Researcher: What surface does this minibinder cover, and what are the starting sequences' prospects judged on? The target is a DUF3368 domain-containing protein from the DPANN group.

Target: MIISNSSPIIVLGKLGRLDLLKKCCGTVIVPAHVRAEILKKEGAVETLAFQKAVQEKWVLVERVSVHKNLQTSKIGKGEKEAISLAHKKKLVLLLDDDVARSYASMLNVEAHGTLFILYRSHAKKIITKNEAKHLLDTMISQGFYLSTEVYARFIETL

Starting binder: MTQDEWLDAAQFLIEAAAERGDREFLRALARRFRRRVRRDRRRMTRRERFRARAILRRARRLLNR

Modeller: Two binder helices cover a patch formed by target residues His67 to Ser73 and Asp98 to Asn108. All structures and binding outcomes here are predictions, with no experiment behind them.

Researcher: What does changing binder arginine 20 to asparagine do?

Modeller: Arg20 rests against target Lys68. With the change, the modelled interface improves greatly, making this the running best. Asn20 keeps that contact and hydrogen-bonds to the Lys68 backbone and target Asn69. A short, neutral amide probably suits this spot better than a positive charge beside lysine.

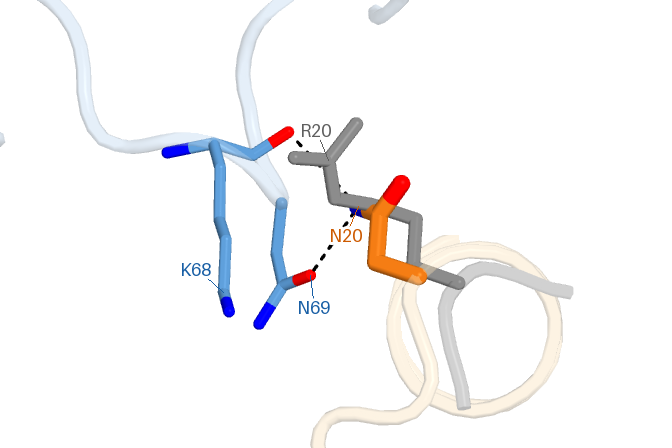
Arginine 20 to asparagine near target Lys68 and Asn69, with the old side chain gray, the new one orange and target residues blue. Only one of the repeated predictions is pictured each time, with dashes for its possible hydrogen bonds; the text follows the consensus of the predictions, so the two can differ.

Researcher: And tryptophan 6 to glutamine together with phenylalanine 12 to histidine?

Modeller: Trp6 grazes target Ser102 and Met106, while Phe12 lies against target Thr72, Ser73 and Tyr103. The variant ranks higher, and both changes carry forward. Gln6 remains peripheral, but His12 retains the ring's contacts and adds hydrogen bonds to Thr72 and Tyr103. Those may help, though this pairing cannot apportion credit.

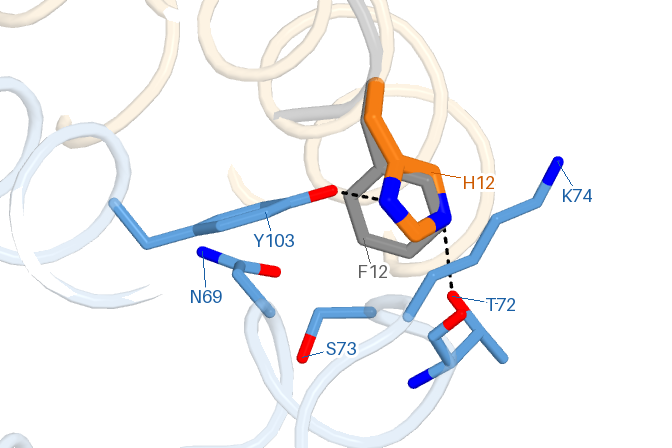
Phenylalanine 12 to histidine, with target Thr72, Ser73 and Tyr103.

Researcher: What about arginine 36 to isoleucine, in the second helix?

Modeller: Arg36 hydrogen-bonds to target Ser105 and touches Met106. The variant is superior by the score and becomes the running best. Ile36 hardly reaches either, but binder Gln6 now bonds to the target's Ser102 backbone, and binder Arg32 switches its backbone partner from Met106 to Ser105. The benefit may be indirect, with a smaller residue letting neighbours settle.

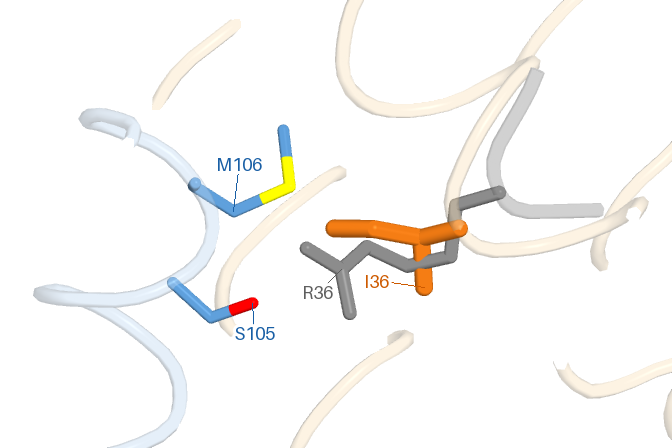
Arginine 36 to isoleucine, with target Ser105 and Met106.

Researcher: How does arginine 32 to threonine fare?

Modeller: Arg32 bonds to target Ser105 and contacts Met106 and Asn108. The ranking is about the same, so arginine stays. Thr32 touches only Met106, while binder Gln6 picks up a bond to Ser105. The arginine's bonds appear dispensable or replaceable.

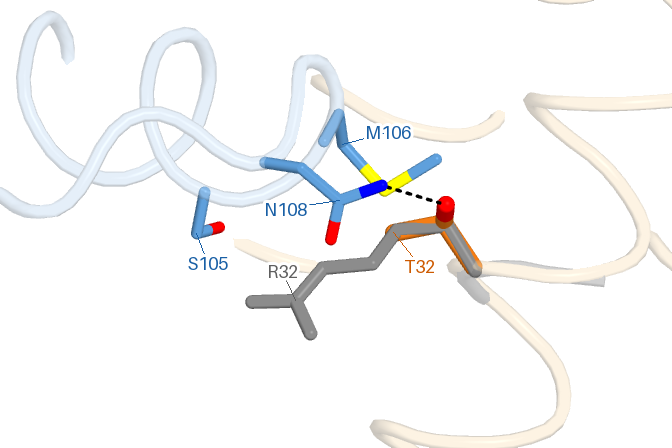
Arginine 32 to threonine, with target Ser105, Met106 and Asn108.

Researcher: And alanine 17 to phenylalanine, in the first helix?

Modeller: Ala17 just brushes target Asn69. This variant ranks far lower and is dropped. It cannot be placed reliably on the target, so there are no contacts to interpret. Possibly the ring has no room.

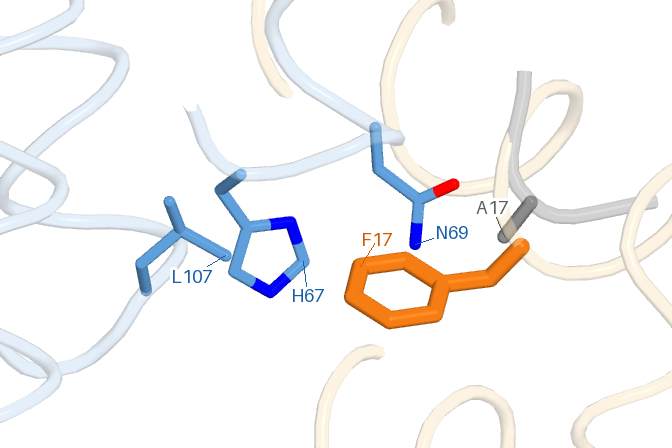
Alanine 17 to phenylalanine, with target His67, Asn69 and Leu107.

Researcher: What happens with glutamate 5 to leucine plus asparagine 20 to aspartate?

Modeller: Glu5 touches target Val99, near the similarly charged Asp98, and Asn20 bonds to target Asn69. The pair is predicted to bind more weakly, and neither change is kept. Leu5 contacts Asp98 and Val99, while Asp20 meets target Lys68 without the Asn69 bond. Binder His12 also loses its bond to the target's Thr72 backbone. These losses may outweigh any relief of repulsion, but neither change can be blamed alone.

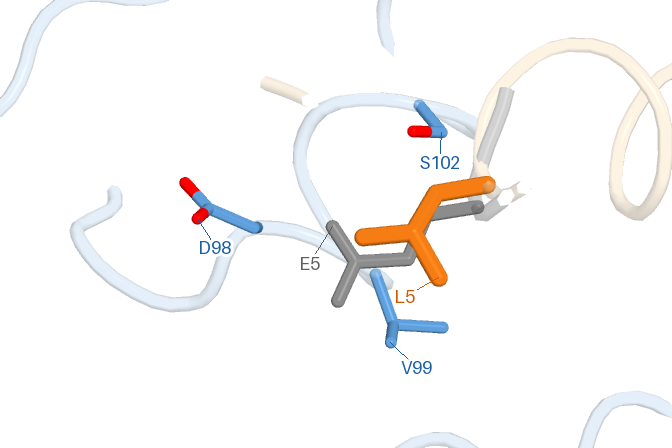
Glutamate 5 to leucine, with target Asp98, Val99 and Ser102.

Researcher: What about returning glutamine 6 to tryptophan?

Modeller: Gln6 sits against target Ser102 and bonds to its backbone. The modelled interface deteriorates, which supports keeping glutamine. Trp6 leans on target Met106 instead, and binder Arg32 loses a bond to target Ser105. The bulky double ring may fit this edge awkwardly.

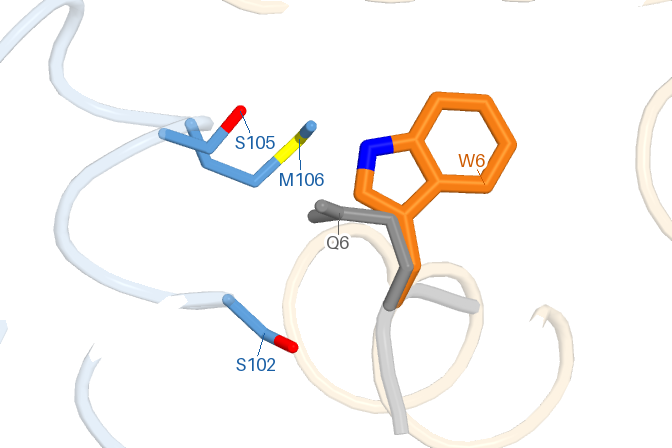
Glutamine 6 to tryptophan, with target Ser102, Ser105 and Met106.

Researcher: And leucine 13 to tyrosine?

Modeller: Leu13 nestles among target Asn69, Tyr103, Met106 and Leu107. Tyrosine is far inferior by the score. It adds contact with target Leu70 and a bond to the Tyr103 backbone, yet binder Gln6 and His12 lose their bonds to the target backbone at Ser102 and Thr72. The larger side chain probably shifts the helix.

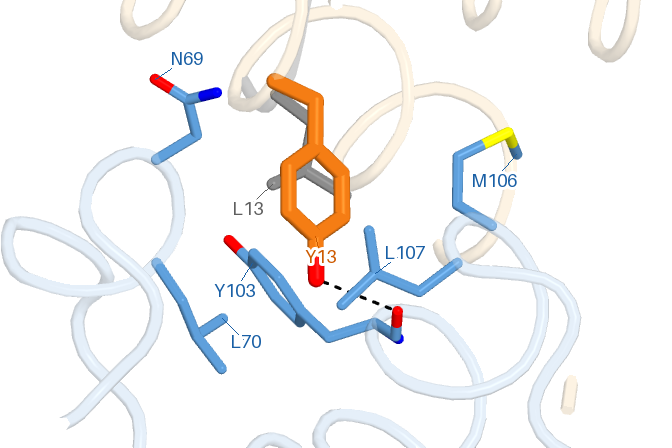
Leucine 13 to tyrosine, with target Leu70, Tyr103 and Met106.

Researcher: How about leucine 13 to phenylalanine?

Modeller: Starting again from leucine in that largely hydrophobic hollow, the variant ranks lower. Phe13 also reaches target Leu70, and the same neighbouring bonds disappear. The setback is smaller than with tyrosine, suggesting that bulk costs something and a hydroxyl costs more. Leucine stays.

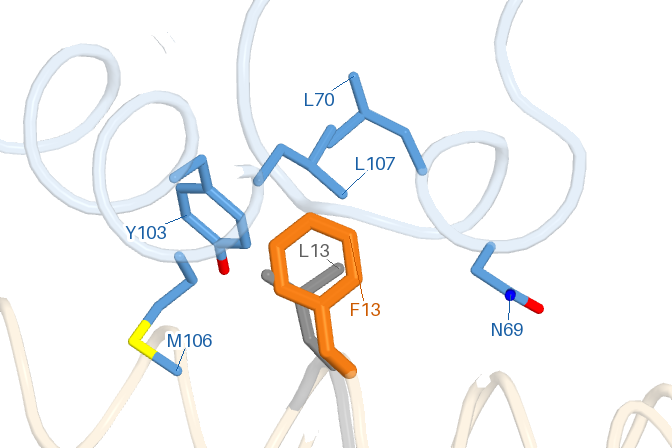
Leucine 13 to phenylalanine, with target Leu70, Tyr103 and Leu107.

Researcher: What does histidine 12 to glutamine do?

Modeller: His12 bonds to target Thr72 and Tyr103 and touches Ser73. Predicted binding is essentially unchanged, and histidine remains. Gln12 keeps a bond to Thr72 and contact with Tyr103, so a polar group reaching Thr72 may suffice without a ring.

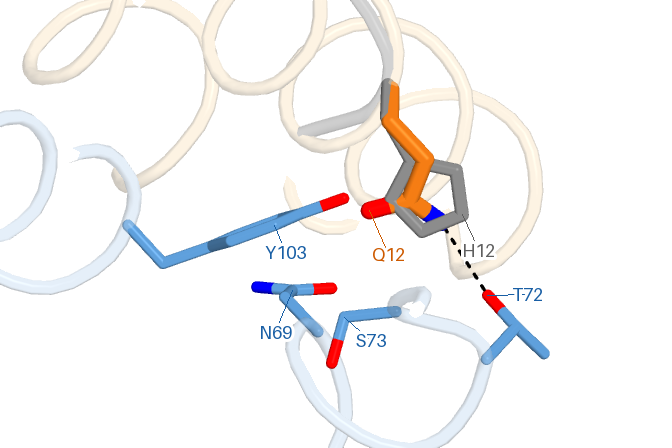
Histidine 12 to glutamine, with target Thr72, Ser73 and Tyr103.

Researcher: And isoleucine 36 to tyrosine?

Modeller: Ile36 only skims target Ser105 and Met106. The variant is inferior by the score and is set aside. Tyr36 presses on Met106, but binder Gln6 loses its bond to target Ser102, and binder Arg32 swings from Ser105 back to Met106. This resembles the arrangement with Arg36, so large residues here may unsettle their neighbours.

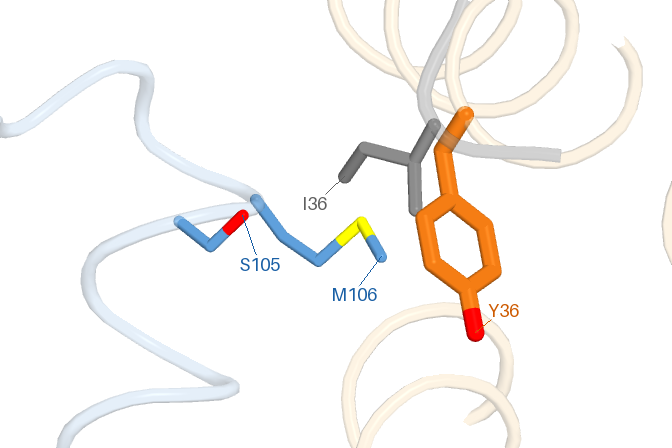
Isoleucine 36 to tyrosine, with target Ser105 and Met106.

Researcher: How does glutamine 6 to phenylalanine fare?

Modeller: Gln6 has its contact and backbone bond with target Ser102. The modelled interface holds about level, leaving the running best unchanged. Phe6 lies against target Ser102 and Met106, perhaps making up for the missing bond. Binder Arg32 loses the same bond as with Trp6, so size seems the likelier explanation for tryptophan's penalty.

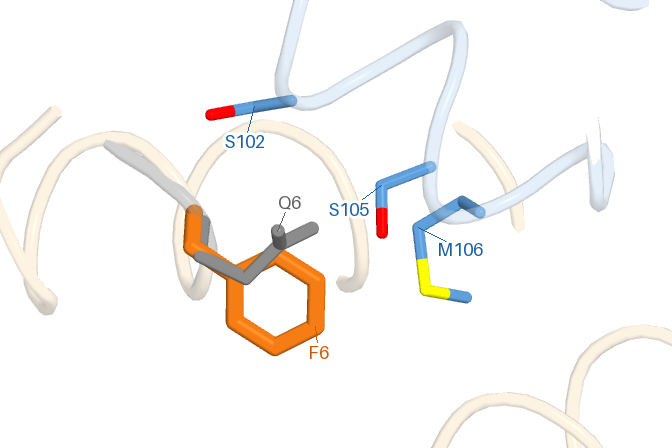
Glutamine 6 to phenylalanine, with target Ser102, Ser105 and Met106.

Researcher: What about leucine 13 to alanine?

Modeller: Leu13 spans target Asn69, Tyr103, Met106 and Leu107. With alanine, the design is predicted to bind far more weakly, so leucine is retained. No dependable bound arrangement emerges. A methyl group presumably leaves too much of the hollow empty.

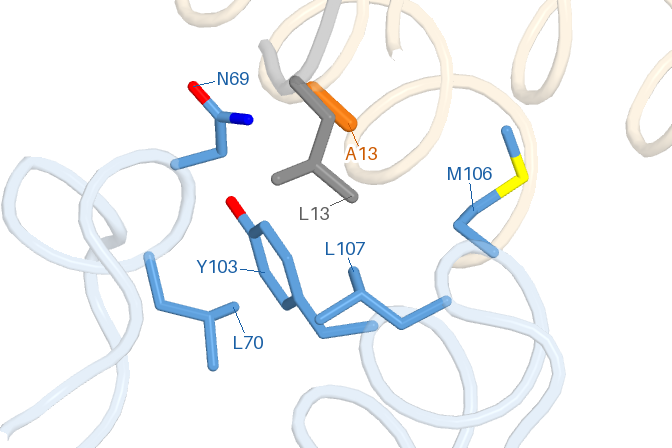
Leucine 13 to alanine, with target Tyr103, Met106 and Leu107.

Researcher: And alanine 9 to valine?

Modeller: Ala9 sits against target Ser102 and Tyr103. The variant ranks about equally and is not adopted. Val9 keeps both contacts, while binder Glu5 draws away from target Asp98 and Val99, and binder Gln6 loses its backbone bond. A little extra bulk seems tolerable.

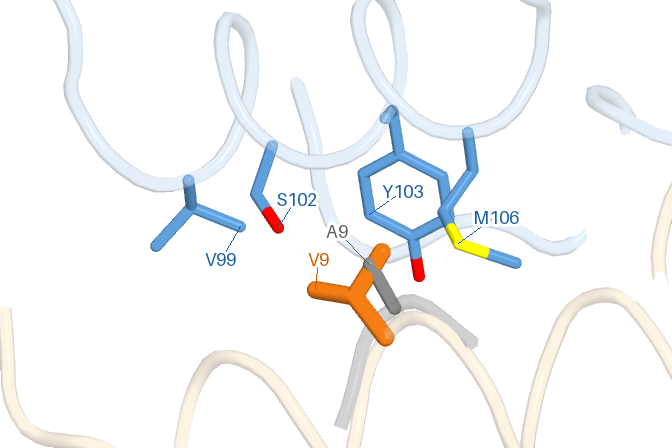
Alanine 9 to valine, with target Val99, Ser102 and Tyr103.

Researcher: What happens with phenylalanine 33 to aspartate?

Modeller: Phe33, in the second helix, covers part of target Met106. The modelled interface deteriorates sharply, and phenylalanine stays. Asp33 scarcely reaches the methionine. The likely cost is lost hydrophobic packing, along with a charge placed beside a nonpolar side chain.

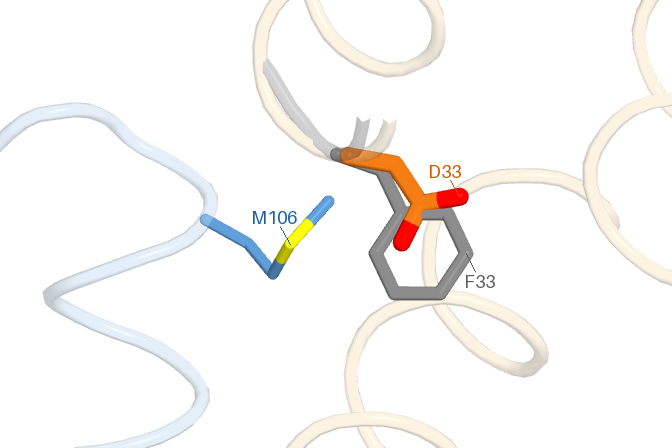
Phenylalanine 33 to aspartate, with target Met106.

Researcher: And leucine 13 to asparagine?

Modeller: Leu13 occupies the hollow between target Asn69, Tyr103, Met106 and Leu107. The variant ranks far lower, and its position on the target is uncertain. Asparagine is close to leucine in size but polar, suggesting that this site needs hydrophobic character as well as fit.

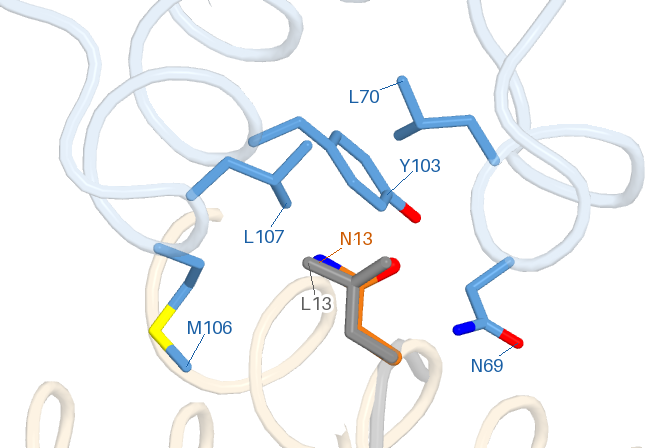
Leucine 13 to asparagine, overlaid on the earlier design's pose, with target Asn69, Tyr103, Met106 and Leu107.

Researcher: Which design is best overall?

Modeller: The one carrying Gln6, His12, Asn20 and Ile36. It ranks far higher than the start, and its interface is confidently predicted.

Final binder: MTQDEQLDAAQHLIEAAAENGDREFLRALARRFRRIVRRDRRRMTRRERFRARAILRRARRLLNR

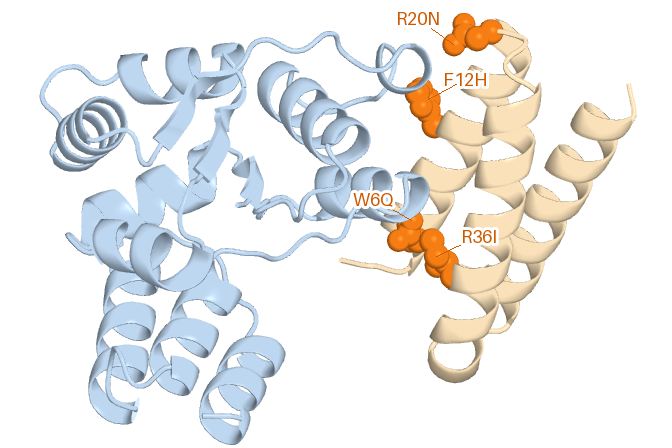
The whole final complex, with the target pale blue, the binder pale orange and side chains differing from the start as orange spheres.

Researcher: So what does this target want from a binder?

Modeller: The predictions favor a hydrophobic centre, with binder Leu13 among target Tyr103, Met106 and Leu107, and binder Phe33 against Met106. Around it they favor neutral hydrogen-bonding groups: binder Asn20 for target Asn69, and histidine or glutamine at binder position 12 for target Thr72. Elsewhere on the binder, position 6 accepts glutamine or phenylalanine, 9 alanine or valine, and 32 arginine or threonine, while isoleucine is preferred at 36.

They argue against aromatic, tiny or polar residues at 13, aspartate at 33, phenylalanine at 17, tryptophan at 6, and arginine or tyrosine at 36. Extra contacts alone do not ensure a better modelled interface.